# Fitting an antibody to a charged helical surface

How does an antibody grip a surface where opposite charges sit side by side, with nonpolar side chains in between? That was the problem posed by our target, a lysozyme inhibitor LprI-like N-terminal domain-containing protein. Its helices mixed lysines and aspartates with leucines, so a charge that suited one neighbor could repel the next.

The target sequence: MKSLFLFLLLTTGSLVAFSQTQSAMNKQAGQDYKDADKKLNDIYQLILKDYAANKAFISNLKDAQRIWIQFRDAQVKAMYPAAAKNYGSVFPMCRANYLTELTHQRTEALRVWLNGLPQGDVCTGSIGDKTGN

The starting antibody Fv: VH: DVQLQESGPSLVKPSQTLSLTCSVTGDSITSDSWSWIRKFPGNRLEYMGYVSFDGDTFYNPSLKSRISITRDTSKNQYYLDLNSVTTEDTATYYCANGNLRYWGQGTLVTVSA VL: DIVLTQSPATLSVTPGNSVSLSCRASQSVDIDFHWYQQKSHESPRLLIKAADILMSGIPSRFSGSGSGTDFTLSINSVETEDFGMYFCQQGKTDPKTFGGGTKLEIK

Here is the predicted structure of the unmutated complex.
């Protein structure tokens, strides 16, 4: 993480350079979120494909993902409840970074259906259960 | 654990039908899709097709009209029939589940006069 | 059909060194892309699912990366048991297709 520090030795050049740097960081953070969101959706679709024969699991997973999207959006509103203008020029970057973190956490929660659990784990549930009974 | 085992002839004459059986244990064949893959001399792998958990099939267009994949849910088996074989169908044939995580040991089928 | 091009065809390495294997798809497969190992007289073994998910029981010296069209399998500090064939496979578009393989052999 690069630390941007404004030194009050100059009148105008520092502000222009700071603004250009922040714009680039906002754009990169937005792209990072799009990449994380695509990764999550791709993982989700692979799970749906792998477990297509387990209809109960598929139905419940679809419900869970729908609810998680609602939770994600509500969580962002809890983190940034005020109007966007109140958070300054860093806000697009900060919001995108927060979305990325929430999305990575969800991806990690889902990946066990693709790679399984360690041998001997008895709390498996539907993980690895292509039959559904 | 899911286990798959191929069985069938190791030698088939040209123009005949190659018929293989895959026996599945540790899972019901109605719970997944089930695939046939072959490996030619020289290490080229070719995906042949599948039968889905609801009985629908997909066949590689390269084999369409010659290939049939069927199943018998009471025996927990599925089958490959490849019609009108030539020496170019000589390969090691594998059965596998739908996402290709679990594979049989493979069976070499030679097509020779 | 989606063509998967693996390179190099053969990779000679001294045990203890690290290697990377490349696979390129003729069109995007997103992350519906997988790596297999096949040793002599064995069935293919799934190593990496969805481009970068290491399967349970596979040594941590294996890793995968990439998305879309360019994918890499990395082996950190190759061991003698790692020699054999490596195949990539896409599942995005039927028919599923495999790369031509990379033979990893002792230098």
């Amino acid at each position: 993480m690069k630390s941007l520090f404004l030194f009050l030795l100059l009148t105008t050049g520092s502000l222009v350079a700071f603004s250009q740097t922040q714009s680039a960081m906002n754009k990169q953070a937005g792209q990072d979120y799009k990449d994380a969101d695509k990764k999550l959706n791709d993982i989700y679709q692979l799970i749906l494909k792998d477990y297509a024969a387990n209809k109960a699991f598929i139905s419940n997973l679809k419900d869970a993902q729908r609810i998680w999207i609602q939770f994600r959006d509500a969580q962002v509103k809890a983190m940034y409840p005020a109007a966007a203008k109140n958070y300054g020029s860093v806000f697009p970057m900060c919001r995108a970074n927060y979305l990325t973190e929430l999305t990575h956490q969800r991806t990690e929660a889902l990946r066990v259906w693709l790679n399984g659990l360690p041998q001997g784990d008895v709390c498996t549930g539907s993980i690895g259960d292509k039959t559904g009974n | 654990d899911v286990q798959l085992q191929e069985s069938g002839p190791s030698l088939v004459k040209p123009s005949q039908t190659l018929s293989l059986t895959c026996s599945v244990t540790g899972d019901s064949i109605t719970s997944d899709s089930w695939s046939w893959i072959r490996k030619f001399p020289g290490n080229r792998l070719e995906y042949m097709g599948y039968v889905s958990f609801d009985g629908d099939t997909f066949y590689n267009p390269s084999l369409k009209s010659r290939i049939s994949i069927t199943r018998d849910t009471s025996k927990n088996q599925y089958y490959l029939d490849l019609n009108s074989v030539t020496t170019e169908d000589t390969a090691t044939y594998y059965c596998a589940n739908g996402n290709l995580r679990y594979w049989g040991q493979g069976t070499l089928v030679t097509v020779s006069a | 059909d989606i063509v998967l091009t693996q390179s190099p065809a053969t990779l000679s390495v001294t045990p203890g060194n690290s290697v990377s294997l490349s696979c390129r798809a003729s069109q995007s497969v997103d992350i519906d892309f997988h790596w297999y190992q096949q040793k002599s007289h064995e069935s293919p073994r799934l190593l990496i699912k969805a481009a970068d998910i290491l399967m349970s029981g596979i040594p941590s010296r294996f890793s995968g990366s990439g998305s879309g069209t360019d994918f890499t399998l990395s082996i950190n500090s190759v061991e003698t048991e790692d020699f054999g064939m490596y195949f990539c496979q896409q599942g995005k578009t039927d028919p599923k297709t495999f790369g031509g393989g990379t033979k990893l052999e002792i230098k």

Every structure and binding effect described here was predicted by computation, not measured. Residues are numbered sequentially along each chain, rather than by an antibody convention. H: and L: mark the binder's heavy and light chains, and unprefixed residues belong to the target. Each variant was made from, and compared with, the best design so far, which we call the reference.

## The heavy chain at the edge of the site

Carrying H:F53I/L:L54V, the binder formed a predicted interaction about as strong as that of the reference. In CDR-H2, H:Phe53 had rested against the target's loop residues Ala52 and Ala53, whereas isoleucine met Ala53 and Thr131. In CDR-L2, valine gave up the faint touch of L:Leu54 on Asn115. H:Ser31 also left Thr131, and H:Asn99 lost its hydrogen bond to Asp50. These changes had little net effect, and neither mutation was kept.

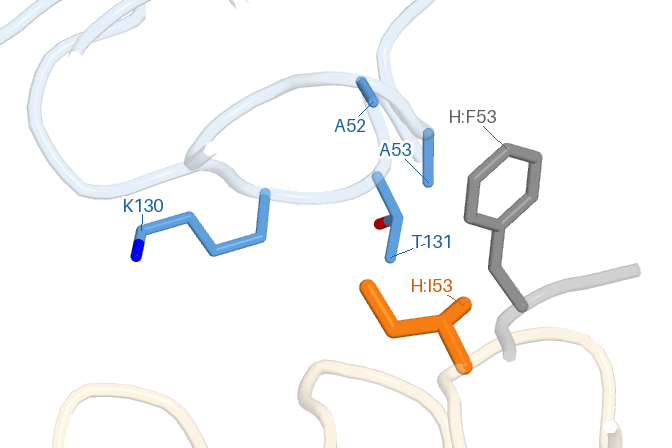
H:F53I near target Ala52, Ala53, Lys130 and Thr131, with the old side chain gray, the new one orange and target residues blue. Throughout, dashed lines are the polar contacts of just the one model drawn; the discussion ignores those that don't recur across predictions.

The model suggested that H:D32L left affinity far lower than before. H:Asp32, in CDR-H1, had only grazed Ala53 and Lys130. Leucine settled against Lys130, but the hydrogen bond from H:Asn99 to Asp50 disappeared. Perhaps a negative charge near that lysine, or the aspartate's influence on loop shape, was worth more than the added packing. The aspartate stayed.

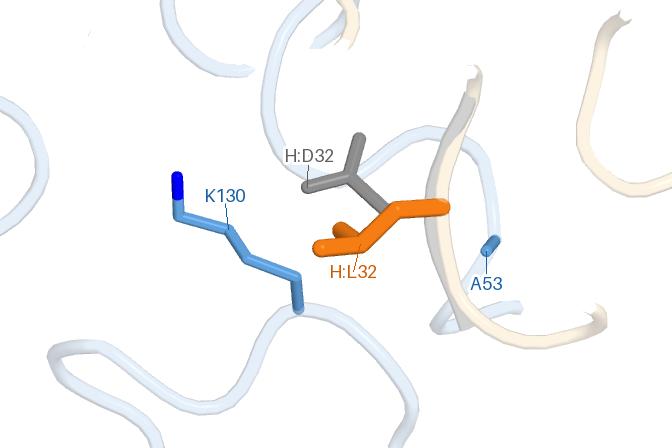
H:D32L beside target Ala53 and Lys130.

## The nonpolar patch and the alanine loop

For L:A50Y, the direction of predicted binding was steeply downward. L:Ala50 had sat in light contact with Ile43, Leu46 and Leu114, a nonpolar patch on the helices. With tyrosine there, the binder could not be placed reliably, so we had no new contacts to read. The space was probably too tight for an aromatic ring, and alanine remained.

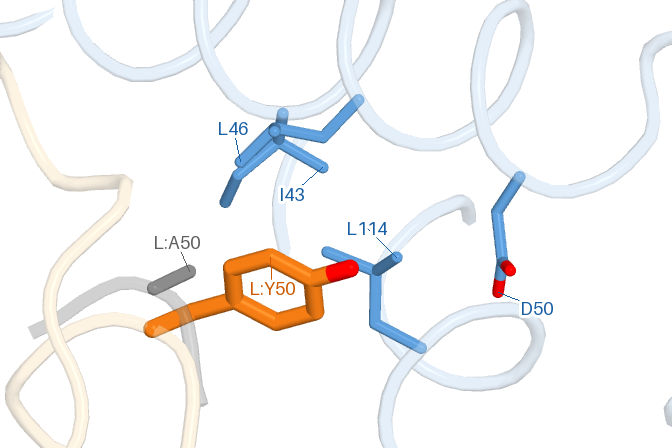
L:A50Y with target Ile43, Leu46, Asp50 and Leu114.

For the H:F53Y variant, the computed strength of binding persisted at about the same level. Tyrosine lay against Ala52 and Ala53 just as phenylalanine had, and its hydroxyl found no evident partner. The reference kept its phenylalanine.

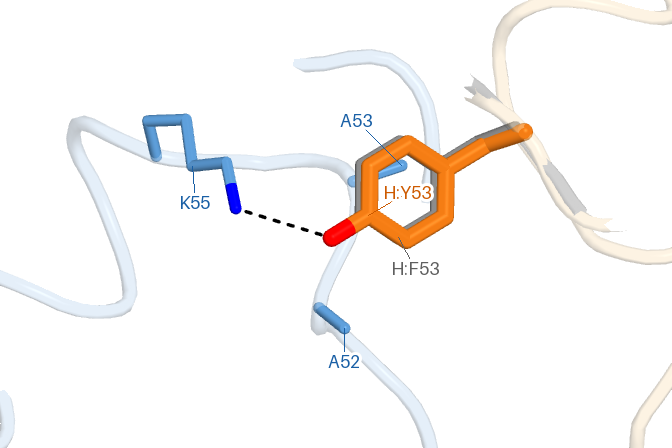
H:F53Y near target Ala52, Ala53 and Lys55.

## Around the target's Asp50

Our model estimated that H:N99K diminished binding. H:Asn99, in CDR-H3, had leaned on Asp50 and hydrogen-bonded to it. You might expect lysine to make a salt bridge there, but it merely lay against the aspartate while bringing its charge close to the target's Lys49. The binder shifted: L:Lys49 exchanged its salt bridge with Asp50 for a hydrogen bond to the Leu114 backbone, L:Met55 left Asn115, and L:Asp30 moved against Asp42. Repulsion plausibly drove this rearrangement, and the mutation was dropped.

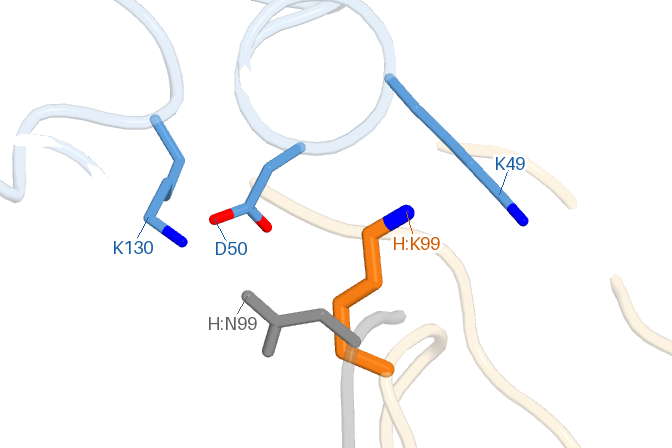
H:N99K among target Lys49, Asp50 and Lys130.

With L:K49W, predicted binding went down. This framework lysine had paired with Asp50 while resting on Leu114. Tryptophan could not replace the salt bridge and, despite its size, only brushed Leu46 and Leu114. L:Asp30 gained packing against Asp42, but H:Ser31 lost Thr131, H:Phe53 lost Ala52, and L:Ile31 lost Leu46. Bulk seemed a poor substitute for a well-placed charge, and lysine was retained.

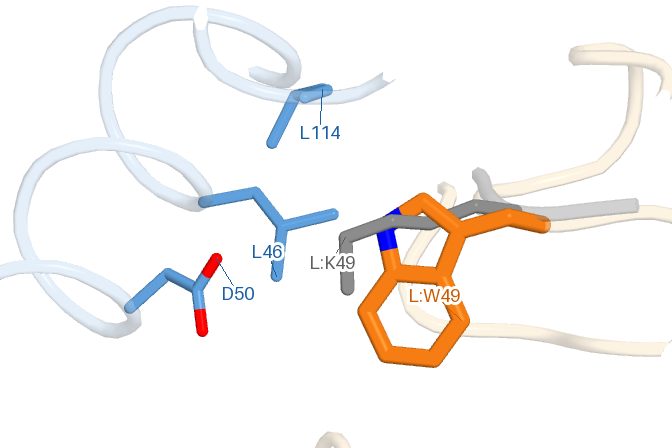
L:K49W facing target Leu46, Asp50 and Leu114.

## Beside the target's tail

Carrying H:S31G, the binder was predicted to hold the target more strongly than the reference did. The CDR-H1 serine had packed against Thr131, whereas glycine only skimmed Ala53, Lys130 and Thr131. The contacts did not explain the gain, although glycine may have let the loop relax. This variant became the reference.

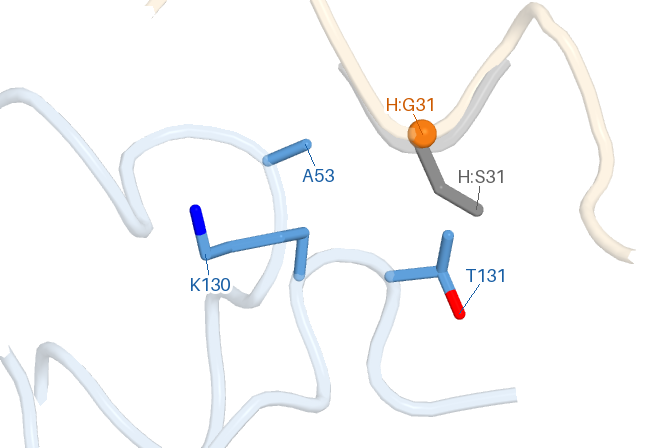
H:S31G near target Ala53, Lys130 and Thr131.

## The basic residues of the helices

The model suggested that L:D30N/L:A50V left affinity much lower. In CDR-L1, L:Asp30 had formed a salt bridge with Lys38 while sitting near the like charge of Asp42. Asparagine would remove both attraction and repulsion, and valine would add branching beside the nonpolar patch. No dependable arrangement of the complex emerged, and either mutation could have been responsible. Both were discarded.

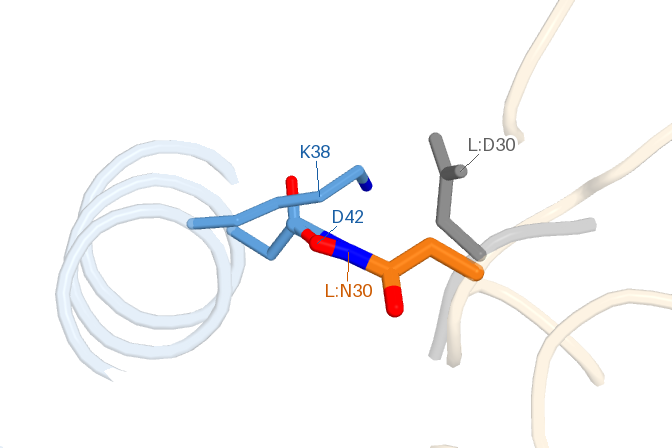
L:D30N with target Lys38 and Asp42.

For L:D52I, computed binding pointed sharply downward. L:Asp52, in CDR-L2, had formed salt bridges with Lys39 and Arg111. The variant's position on the target was uncertain, but a hydrocarbon side chain would leave those positive charges without their partner, which likely accounted for the loss. The reference stood.

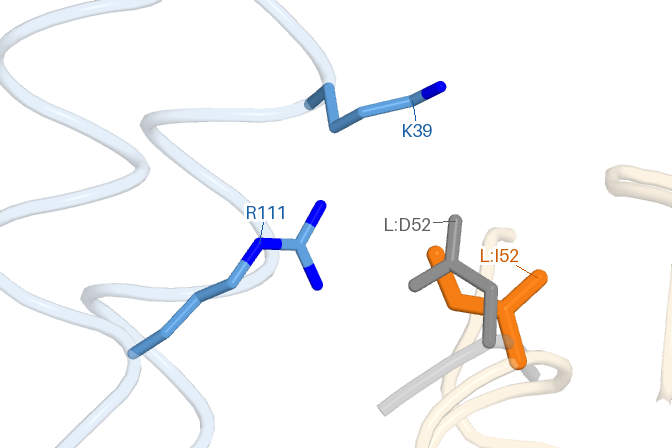
L:D52I near target Lys39 and Arg111.

## The light chain's flanks, from Pro118 to Asp42

For the L:S56Y variant, the predicted strength of binding grew. L:Ser56, in CDR-L2, had made a backbone-to-backbone hydrogen bond with Asn115 and had also bonded to the backbone of Leu117. Tyrosine kept the former and traded the latter for packing on Leu117 and Pro118. Elsewhere, L:Ile31 and L:Asp32 lost their packing on Leu46, while L:Lys96 no longer sat close to the target's Lys49. Covering the nonpolar loop probably helped, as may the eased repulsion. L:S56Y joined H:S31G in the reference.

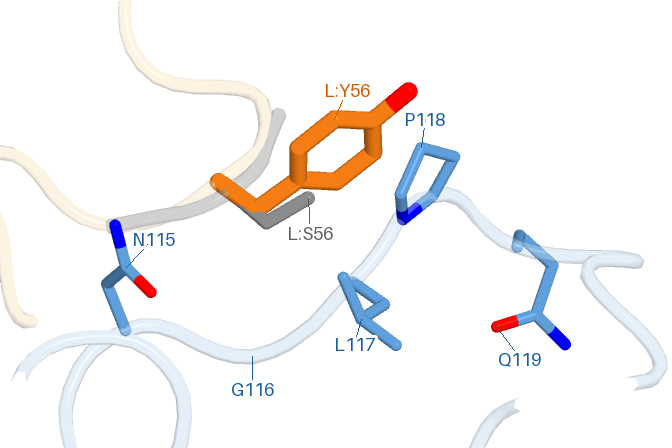
L:S56Y along the target stretch from Asn115 to Gln119.

Our model estimated that L:I31P/L:Y56F greatly diminished binding. L:Ile31, in CDR-L1, had rested on Asp42 and Ile43, and L:Tyr56 on Leu117 and Pro118; the new complex was too uncertain to interpret. Phenylalanine preserved the ring, whereas proline removed a backbone NH and restricted the loop. Proline was thus the likelier culprit, though it was never tested alone. Neither mutation was carried forward.

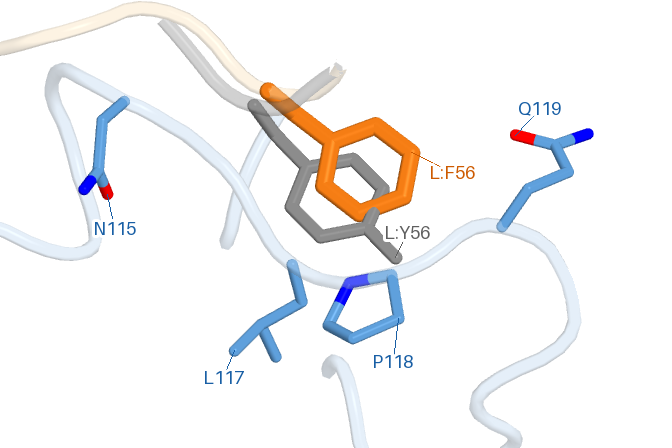
L:Y56F, laid onto the earlier design's pose, beside target Asn115, Leu117, Pro118 and Gln119.

With L:A50V/L:Y56M, modelled binding went down a long way, again without a trustworthy placement. Methionine replaced the ring that had covered Leu117 and Pro118, which may have cost something. Yet every variant that enlarged L:Ala50 had fared very badly, suggesting crowding against Ile43, Leu46 and Leu114, even though valine's own effect was not isolated. The reference was unchanged.

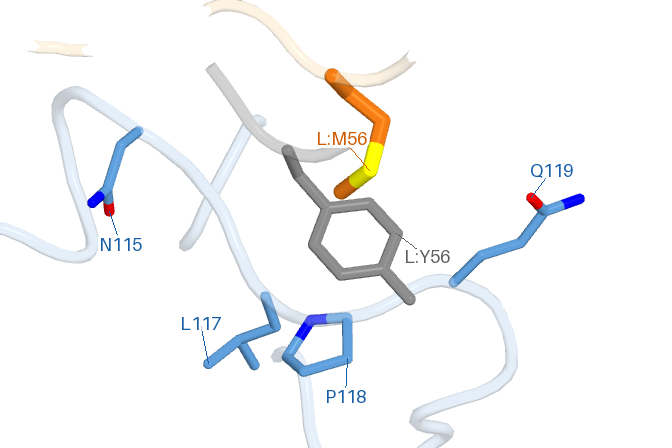
L:Y56M near target Asn115, Leu117, Pro118 and Gln119.

Carrying L:I31Y/L:Y56R, the binder formed a stronger predicted interaction than the reference. L:Tyr31 lay against Lys39 and Asp42, where isoleucine had met Asp42 and Ile43. L:Arg56 stretched along Asn115, Gly116, Leu117 and Pro118 and hydrogen-bonded to the Gly116 backbone. The backbone bond from this position to Asn115 was gone, but the L:Leu54 backbone now bonded to that residue, and L:Asp32 regained Leu46. Arginine's long stem and polar tip seemed suited to this loop, though the credit could not be divided between the mutations. Both entered the reference.

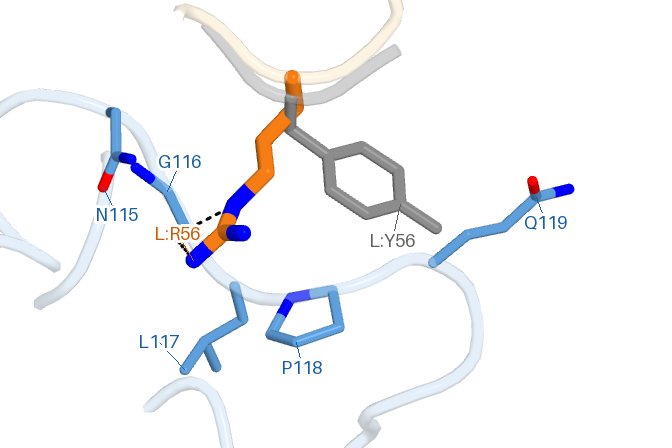
L:Y56R along the target stretch from Asn115 to Gln119.

## The tail and Asp50 together

The model suggested that H:G31R/L:K49S left affinity far lower than before. Unlike glycine, H:Arg31 reached Asp129 for a salt bridge and the Asn133 backbone for a hydrogen bond. H:Phe53 exchanged Ala52 for Thr131, and H:Arg101 bonded to the Asn115 backbone. But L:Ser49 kept none of the lysine's hold on Asp50 and Leu114, and H:Asn99 stopped packing on Asp50. As with L:K49W, losing the lysine offered a plausible explanation, although replacing the glycine may also have hurt. The variant was set aside.

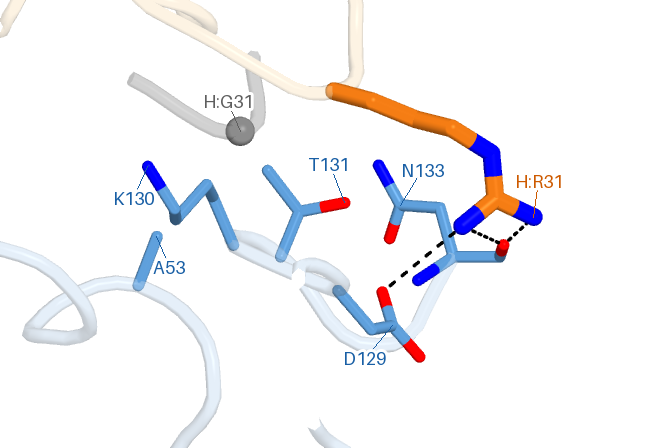
H:G31R with target Ala53, Asp129, Lys130, Thr131 and Asn133.

## The interface as a whole

The best design carried H:S31G/L:I31Y/L:S56R. It was predicted to bind far better than the starting antibody, and its interface was modelled with confidence.

Its sequence: VH: DVQLQESGPSLVKPSQTLSLTCSVTGDSITGDSWSWIRKFPGNRLEYMGYVSFDGDTFYNPSLKSRISITRDTSKNQYYLDLNSVTTEDTATYYCANGNLRYWGQGTLVTVSA VL: DIVLTQSPATLSVTPGNSVSLSCRASQSVDYDFHWYQQKSHESPRLLIKAADILMRGIPSRFSGSGSGTDFTLSINSVETEDFGMYFCQQGKTDPKTFGGGTKLEIK

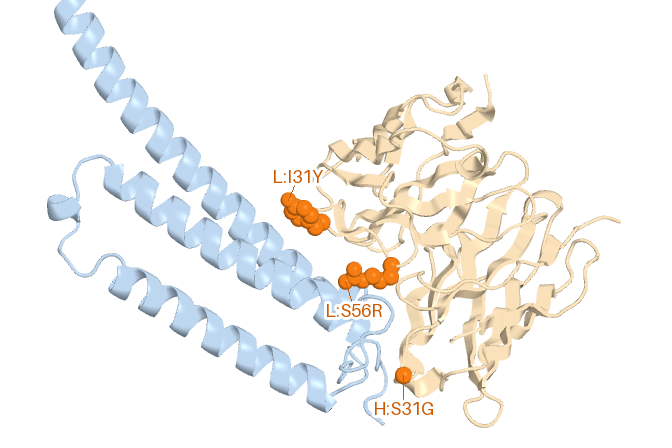
The whole final complex, with the target pale blue, the binder pale orange and side chains that differ from the start as orange spheres.

So what did this target want? The predictions favored a light chain that answered the helices charge for charge: L:Asp52 for Lys39 and Arg111, and L:Lys49 for Asp50. L:Asp30 paired with Lys38 and L:Asp32 with the target's Lys49, though neither was tested alone. L:Ile53 and L:Met55 supplied packing around Asn115, and neutral H:Asn99 suited Asp50 better than lysine did.

At the edges, the predictions favored glycine at H:31 and a large side chain at L:56 to cover Leu117 and Pro118, either tyrosine or, together with L:Tyr31, arginine. H:53 tolerated other bulky side chains. They argued against enlarging L:Ala50, replacing L:Lys49, exchanging H:Asp32 or L:Asp52 for hydrophobic residues and, less certainly, putting proline at L:31.